# A helical minibinder against a Helicobacter pylori DUF874 protein

The starting design is a 79-residue helical minibinder that lies along a helix of its target, a DUF874 family protein from Helicobacter pylori, and reaches onto the neighbouring strands.

Target sequence: MDKQIELEQEKKEAENARDRANRSGIELEQEKQKTSNIETNNQIKVEQEQQKTIKEQKDLVKEQKDLVKEQKDLVKEQKDLVKEQKDLVKKAEQNCQENHSQFFIKKLGIKGGIAIEIEAECKTPK

Starting binder: SDEDKIDRLVAVADDFGERVKKAKGDDEFADARMDSMAQGRSIADGMSIEDLEIVAFRLMLEEDAAGYVLIMNFIKEAQ

Folding the sequences together gives this model.
């Protein structure tokens, strides 16, 4: 009788220990899955930030290419204007000197952010 | 001295003009512009708008259209 009772208690204790181990294993496996999901989500976030950075760099490159083309076109447009302004200034200076007078540039200014305005004077010495 | 800065900036702009004449395509133009803007900006900082206008005028007299455009960028930034 006493030995049989002891055996049944040992069986119940073994069954209870196995049940605790099984619950701990399930809990561990659930925590492993949570950790794996967090790591996967963090990887997705990193990849999303990398794609955003690549797009921003592409947009900046496009803006620089557009600026370069604008500056090249401006250089072409200004070529004729610069030549015409130079020729006008040189002719005005030559005419003033041929009349034994002194050519003065009184004021320089910028109009429209593109063109130089020149105020000039031709003075006869006294 | 102010006159020294004017001469130095004209030289940077003329060098830019020569690089633009030799540039084959947009990439070489962009490199020339980037280099010349960086060099010119270190000189143009602290220059008055009036002195920048003198530089632009000298480049106009030289028919240096590319150099002229470069200086117009500095004048625009100063305003």
């Amino acid at each position: 009788m006493d030995k049989q009772i002891e055996l049944e208690q040992e069986k119940k204790e073994a069954e209870n220990a196995r049940d605790r181990a099984n619950r701990s294993g399930i809990e561990l496996e659930q925590e492993k899955q949570k950790t794996s999901n967090i790591e996967t989500n963090n990887q997705i976030k990193v990849e999303q930030e990398q794609q955003k950075t690549i797009k921003e760099q592409k947009d900046l490159v496009k803006e620089q290419k557009d600026l370069v083309k604008e500056q090249k076109d401006l250089v072409k447009e200004q070529k004729d204007l610069v030549k015409e302004q130079k020729d006008l200034v040189k002719k005005a200076e030559q005419n003033c000197q041929e009349n034994h007078s002194q050519f003065f540039i009184k004021k320089l200014g910028i109009k429209g952010g593109i063109a130089i305005e020149i105020e000039a004077e031709c003075k006869t010495p006294k | 001295s102010d006159e020294d800065k004017i001469d130095r900036l004209v030289a940077v702009a003329d060098d830019f003009g020569e690089r633009v004449k030799k540039a084959k395509g947009d990439d070489e133009f962009a490199d020339a512009r980037m280099d010349s803007m960086a060099q010119g900006r270190s000189i143009a900082d602290g220059m008055s708008i009036e002195d920048l206008e003198i530089v632009a005028f000298r480049l106009m007299l030289e028919e240096d259209a590319a150099g002229y455009v470069l200086i117009m960028n500095f004048i625009k930034e100063a305003q």

The binder's second helix meets the target helix around Val68 and Lys72. Its third and fourth helices cover the stretch out to target Val89 and the hydrophobic strand residues, including Leu108, Ile110 and Ile116. Every structure and outcome here is computed, and none comes from an experiment. All mutations are in the binder, and each variant is compared with its parent, the best design so far.

## Tryptophan in place of Leu61, phenylalanine in place of Tyr68

Leu61 touches target Val89, while Tyr68 lies against target Val82 and Ile116 and hydrogen-bonds to the strand backbone. With both mutations, the binder is predicted to hold the target more firmly, and this variant becomes the parent.

Trp61 spreads over target Lys86, Val89 and Lys90, with a backbone hydrogen bond to Lys86. Phe68 gives up the tyrosine's hydrogen bonds but nestles among target Gln78, Val82, Ile114 and Ile116. Broader nonpolar packing probably explains the gain, though neither mutation can be credited alone.

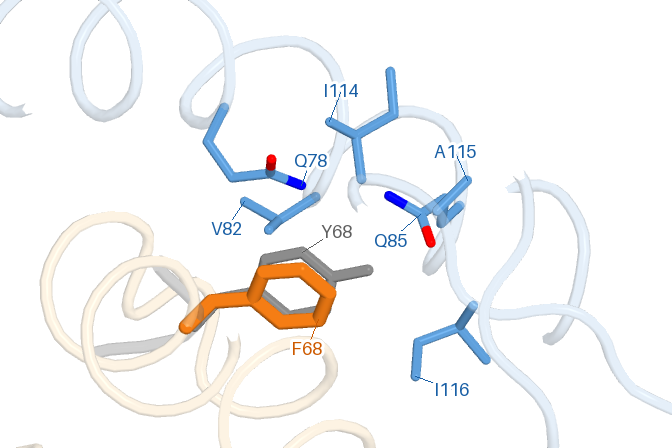
Phenylalanine (orange) in place of Tyr68 (gray), with target residues including Gln78, Val82, Ile114 and Ile116 in blue. Dashes in these pictures mark polar contacts in a single prediction; the description keeps to bonds found in a majority of the models.

## Isoleucine in place of Phe29, methionine in place of Ala30

Phe29 covers target Val68, Gln71, Lys72 and Val75, and Ala30 grazes Val68. The pair appears detrimental to predicted binding. Ile29 keeps only target Val68 and Lys72, and binder Asn73 loses its hydrogen bond to target Gln71. Met30 reaches target Gln64 and Leu67, but apparently cannot make up for the missing ring.

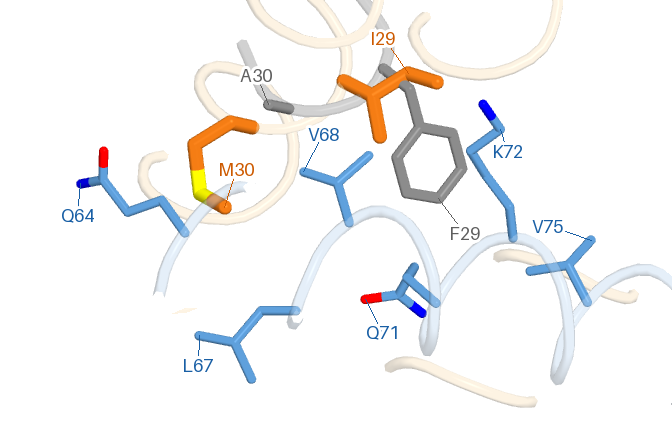
Isoleucine in place of Phe29 and methionine in place of Ala30, beside target Gln64, Val68, Gln71 and Lys72.

## Threonine in place of Glu53, glutamate in place of Asn73

Glu53 rests on target Leu108 and Gly109, and Asn73 hydrogen-bonds to target Gln71. In the model, this variant looks like neither a better nor a worse binder than the parent, which is kept. Thr53 holds the same contacts and adds target Ile110, while Glu73 only brushes Gln71. Either the hydrogen bond matters little or the two changes offset each other.

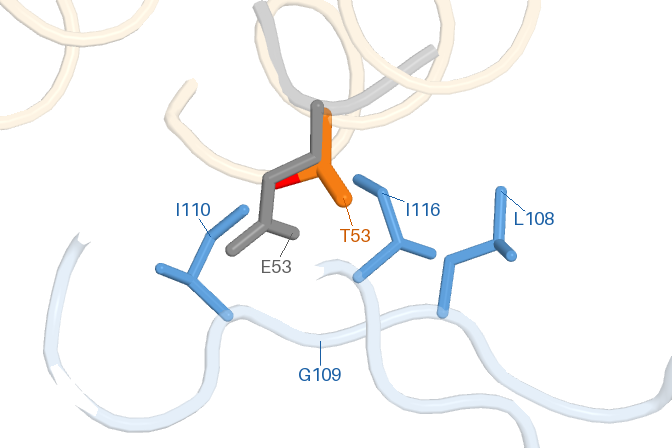
Threonine in place of Glu53, beside target Leu108, Gly109 and Ile110.

## Leucine in place of Met47, histidine in place of Ile75

Met47 sits in a loop with no consistent target contact, and Ile75, in the fourth helix, touches target Ile110. For this binder, the two mutations help predicted binding, and both are carried forward. Leu47 likewise makes no lasting contact and His75 still meets Ile110, so the contacts do not explain the improvement.

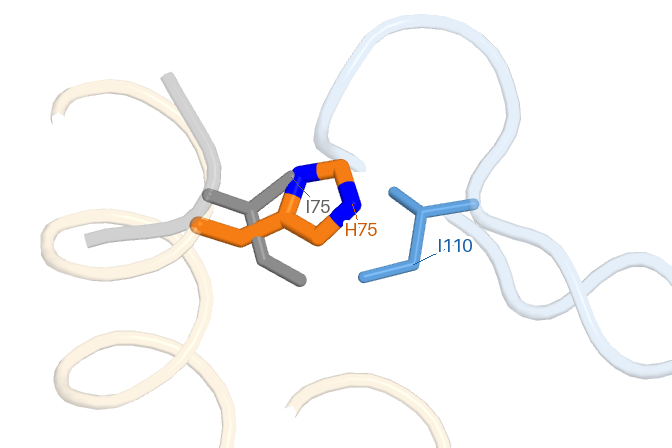
Histidine in place of Ile75, next to target Ile110.

## Glutamine in place of both Phe29 and Ala65

Phe29 lies over target Val68, Gln71 and Lys72, and Ala65 fits against target Gln78 and Lys79. With the two glutamines, the binder is expected to hold the target far less firmly. No reliable binding pose emerges, so new contacts cannot be read. Making two nonpolar packing positions polar is a plausible cause.

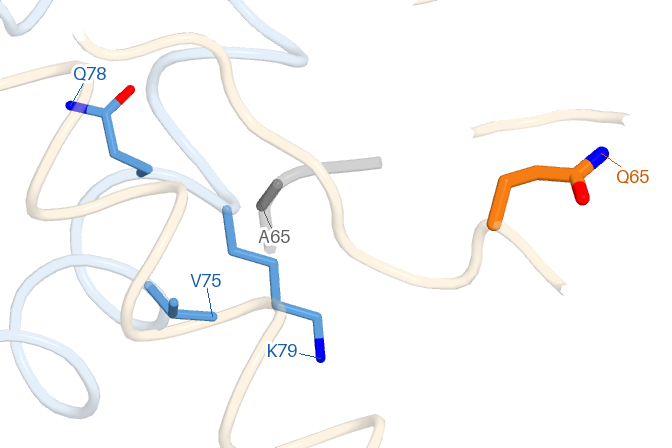
Glutamine in place of Ala65, overlaid on the parent's pose near target Val75, Gln78 and Lys79.

## Isoleucine in place of Phe57, phenylalanine in place of Trp61

On the third helix, Phe57 contacts target Ile105 and Leu108, and Trp61 covers target Lys86, Val89 and Lys90. These mutations appear severely detrimental to modelled binding, and the binder cannot be placed with confidence. Both replacements are hydrophobic but smaller, which suggests that size and shape matter here.

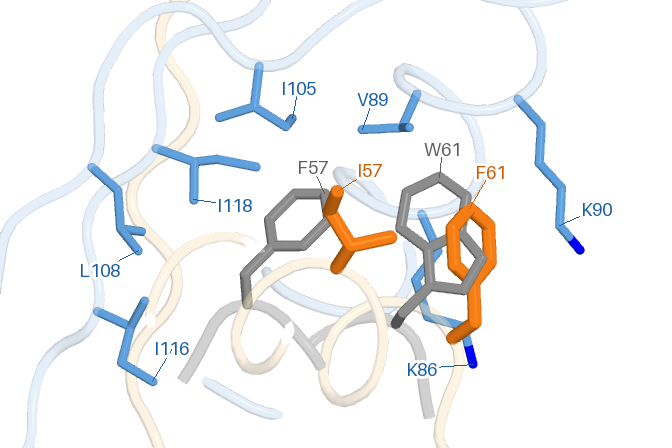
Isoleucine in place of Phe57 and phenylalanine in place of Trp61, with target Lys86, Val89, Ile105 and Leu108.

## Tyrosine in place of both Asp26 and Glu63

Asp26 and Glu63 form salt bridges with target Lys72 and Lys86, respectively. The double tyrosine variant looks like a much worse binder than the parent in the prediction. Its pose is uncertain, but removing both acidic partners of a lysine-rich helix is the likely problem.

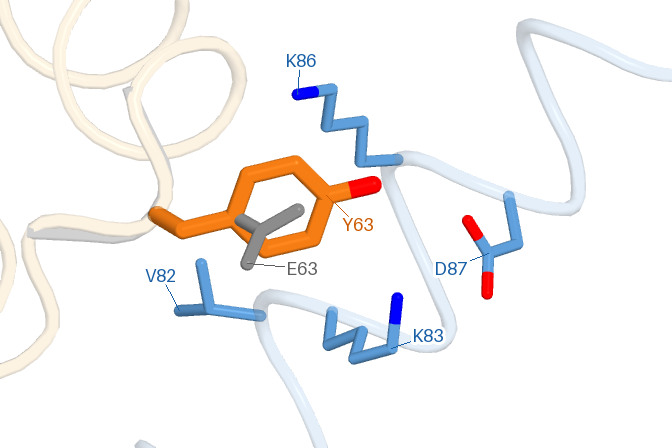
Tyrosine in place of Glu63, overlaid on the parent's pose near target Lys83, Lys86 and Asp87.

## Histidine in place of Asn73, leucine in place of His75

Asn73 hydrogen-bonds to target Gln71, and His75 leans on target Ile110. For this binder, the pair greatly hinders predicted binding. His73 has no stable partner, and although Leu75 still touches Ile110, binder Glu53 loses target Gly109 and Ile110. The hydrogen bond was lost earlier without a net penalty, so it is probably not the whole explanation.

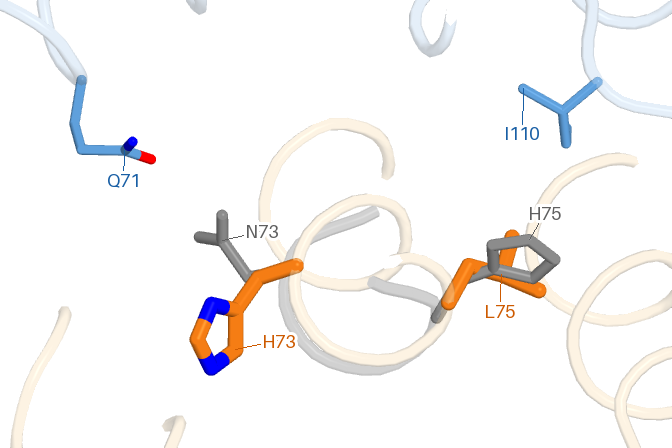
Histidine in place of Asn73 and leucine in place of His75, with target Gln71 and Ile110.

## Tyrosine in place of Trp61, glutamine in place of Glu63

Trp61 and Glu63 both engage target Lys86, and the tryptophan also covers target Val89 and Lys90. With these mutations, the modelled binder holds the target less firmly. Tyr61 keeps the backbone hydrogen bond but loses Val89, and Gln63 touches Lys86 without a salt bridge. The smaller ring and the missing charge may both contribute.

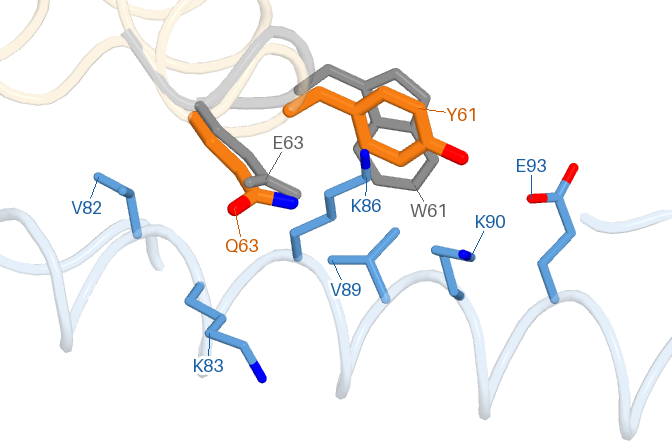
Tyrosine in place of Trp61 and glutamine in place of Glu63, around target Lys86, Val89 and Lys90.

## Methionine in place of Asp26, serine in place of Val69

Asp26 pairs with target Lys72, and Val69 sits among target Leu74, Val75 and Gln78. The combination appears strongly detrimental to computed binding. Met26 lies against target Val68 and Lys72 but offers no charge, and Ser69 hardly reaches the helix. The cost probably comes from losing a salt bridge and a hydrophobic contact together.

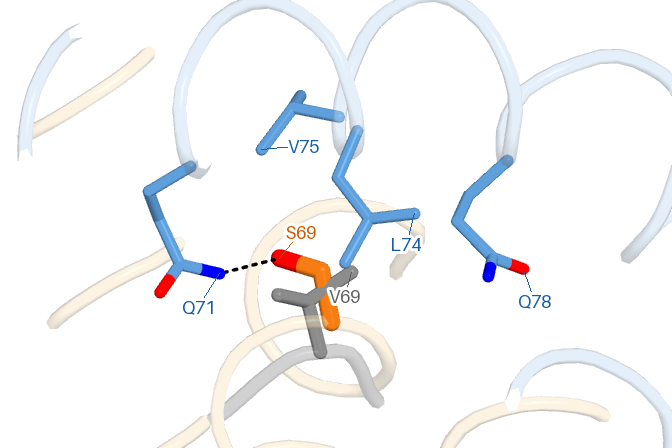
Serine in place of Val69, facing target Leu74, Val75 and Gln78.

## Tyrosine in place of both Met60 and Glu63

Met60 fits between target Val82, Gln85 and Ile116, and Glu63 pairs with target Lys86. This variant is predicted to be a far worse binder than the parent. Tyr60 keeps those neighbours and adds a hydrogen bond to Gln85, but Tyr63 only skims Lys86. Binder Glu53 and Phe57 also lose strand contacts, so a shift of the third helix may compound the lost salt bridge.

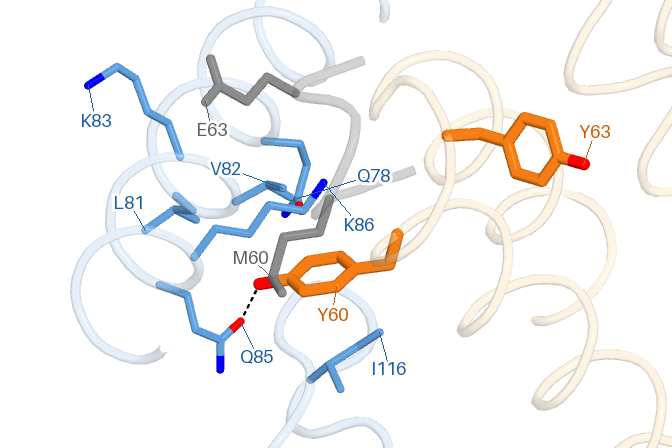
Tyrosines in place of Met60 and Glu63, with target Val82, Gln85, Lys86 and Ile116.

## Glutamine in place of Arg33, tryptophan in place of Phe57

Arg33 touches target Gln71, and Phe57 meets target Ile105 and Leu108. For this binder, the mutations hinder predicted binding. Yet Gln33 gains a hydrogen bond to Gln71, and Trp57 extends to target Val89, Ile116 and Ile118. The contacts do not account for the decline, a reminder that touching more need not mean fitting better.

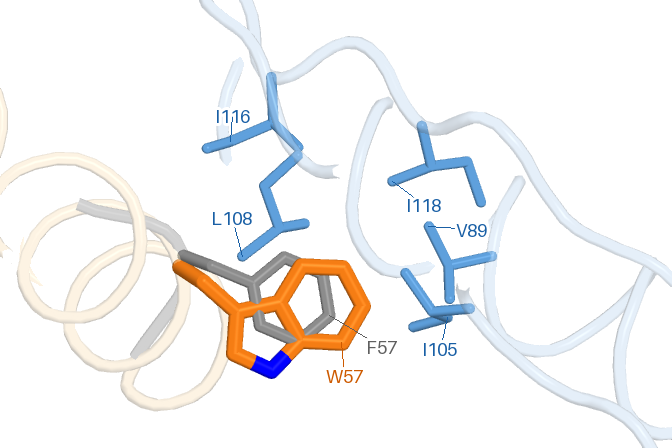
Tryptophan in place of Phe57, among target Val89, Ile105, Leu108, Ile116 and Ile118.

## Glutamate in place of Asp26, glutamine in place of Phe57

Asp26 bridges to target Lys72, and Phe57 rests on target Ile105 and Leu108. With both replaced, the binder is predicted to hold the target much less firmly. Glu26 keeps the charge but loses the salt bridge, hinting that length matters. Gln57 hydrogen-bonds to the Leu108 backbone but leaves Ile105, and its amide probably suits this hydrophobic patch poorly.

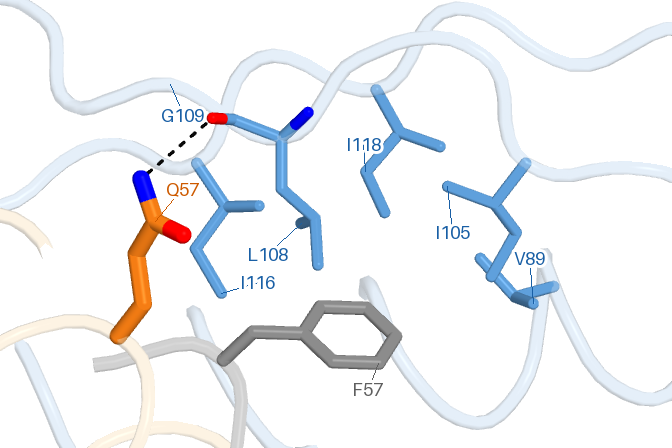
Glutamine in place of Phe57, near target Ile105, Leu108 and Gly109.

## Asparagine in place of Asp64, arginine in place of Asn73

Asp64 is a loop residue without a regular target partner, and Asn73 hydrogen-bonds to target Gln71. The pair appears highly detrimental to predicted binding, leaving no trustworthy pose. Both mutations make the binder more positive, which may be unfavorable opposite the target's lysines.

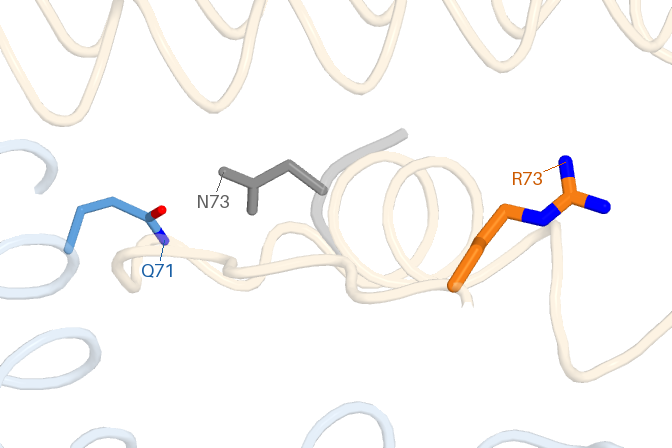
Arginine in place of Asn73, overlaid on the parent's pose beside target Gln71.

## Histidine in place of Ala65, tryptophan in place of His75

Ala65 sits against target Gln78 and Lys79, and His75 against target Ile110. In the model, this variant looks like a far worse binder than the parent. His65 hydrogen-bonds to Gln78 and Trp75 retains Ile110, but binder Phe68 loses target Val82 and binder Val69 loses target Gln78. The added bulk may unseat the fourth helix.

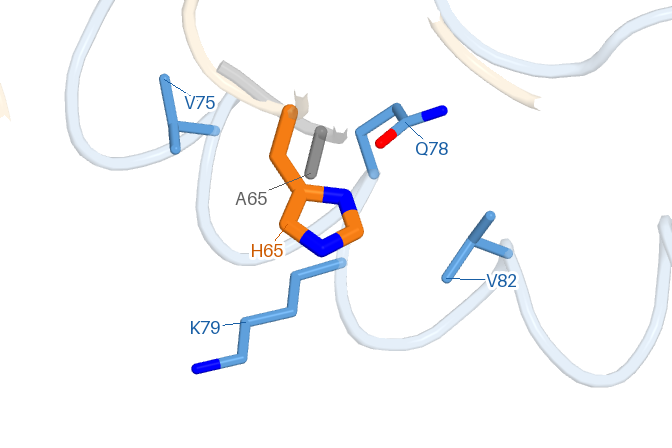
Histidine in place of Ala65, with target Gln78, Lys79 and Val82.

## Asparagine in place of Asp26, leucine in place of Ala30

Asp26 pairs with target Lys72, and Ala30 touches target Val68. For this binder, the two mutations hinder computed binding. Asn26 makes a neutral hydrogen bond to Lys72, and Leu30 adds a contact with target Gln64. Neither seems to compensate for the lost salt bridge.

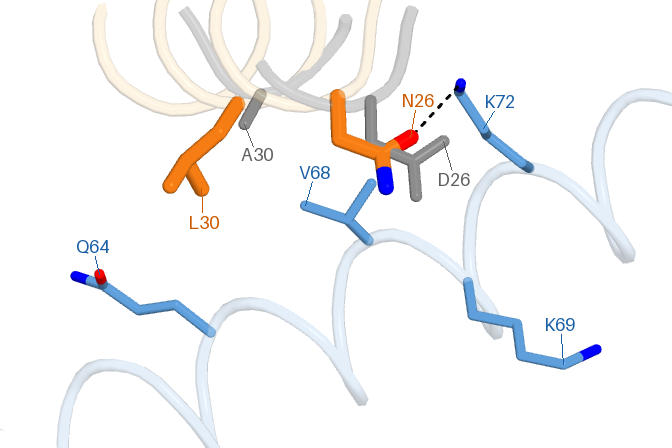
Asparagine in place of Asp26 and leucine in place of Ala30, beside target Gln64, Val68 and Lys72.

## Tyrosine in place of both Glu53 and Phe57

Glu53 runs along target Leu108, Gly109 and Ile110, and Phe57 touches target Ile105 and Leu108. The tyrosines appear detrimental to modelled binding. Both keep these contacts, and Tyr57 adds target Ile116, so there is no obvious packing defect. A hydroxyl in nonpolar surroundings is one possible cost.

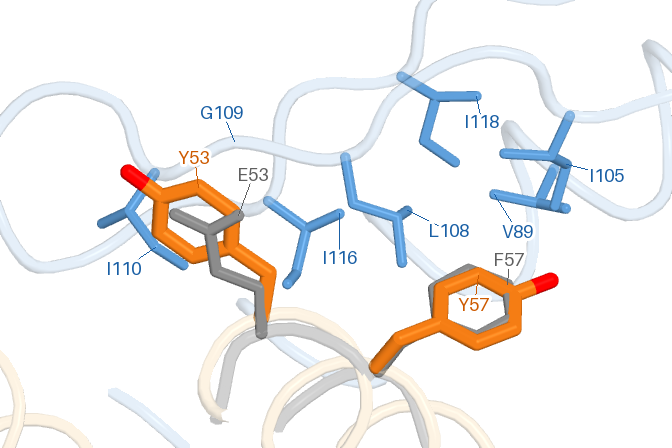
Tyrosines in place of Glu53 and Phe57, with target Ile105, Leu108, Ile110 and Ile116.

## Proline in place of Arg33, alanine in place of Phe57

Arg33 reaches from the second helix to target Gln71, and Phe57 covers target Ile105 and Leu108. With these mutations, the binder is expected to hold the target far less firmly, and no dependable pose is found. Proline probably disturbs the helix, while alanine would leave the strand patch uncovered.

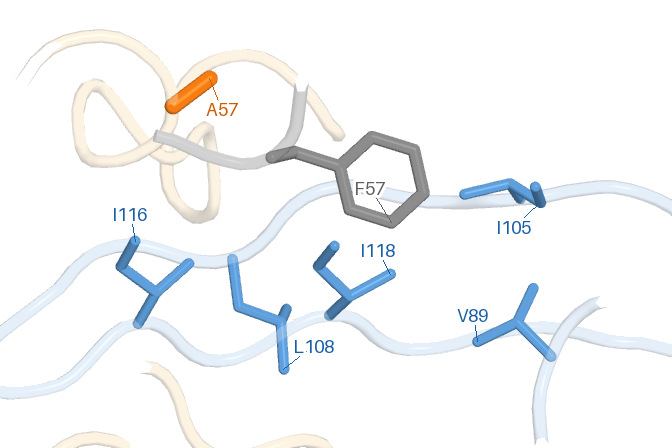
Alanine in place of Phe57, with target Val89, Ile105, Leu108 and Ile116.

## The resulting design and what the target wants

The best design has leucine in place of Met47, tryptophan in place of Leu61, phenylalanine in place of Tyr68 and histidine in place of Ile75. It is predicted to bind far better than the start, with a confidently modelled interface.

Final binder: SDEDKIDRLVAVADDFGERVKKAKGDDEFADARMDSMAQGRSIADGLSIEDLEIVAFRLMWEEDAAGFVLIMNFHKEAQ

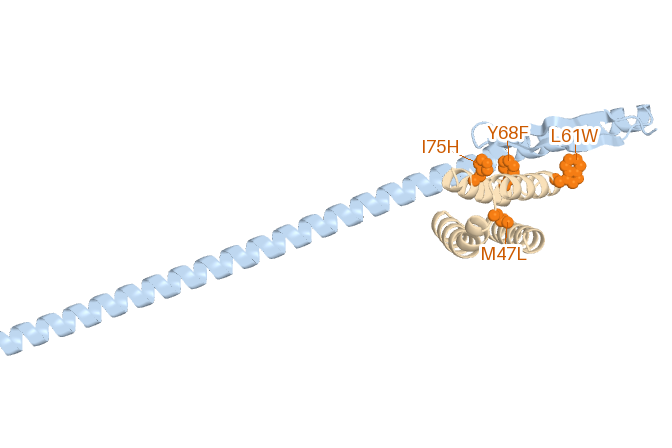
The final complex, with the target pale blue, the binder pale orange and the side chains that differ from the start as orange spheres.

Because the mutations came in pairs, preferences at single positions are inferences. The predictions favor a hydrophobic binder face built on aromatic rings: Phe29 over target Val68, Phe57 on target Ile105 and Leu108, Trp61 across target Lys86 to Lys90, and Phe68 between target Val82 and Ile116. Binder Met60 and Val69 fill in beside them, and Ala30 and Ala65 stay small against the target helix. His75 at target Ile110 is favored together with Leu47, for reasons the contacts leave open.

The predictions also favor two acids on the binder, Asp26 for target Lys72 and Glu63 for target Lys86, since every variant that altered either did worse. They argue against shrinking the aromatic anchors, replacing Phe57 even with another ring, making the hydrophobic face polar, crowding the fourth helix, adding positive charge or putting proline in an interface helix.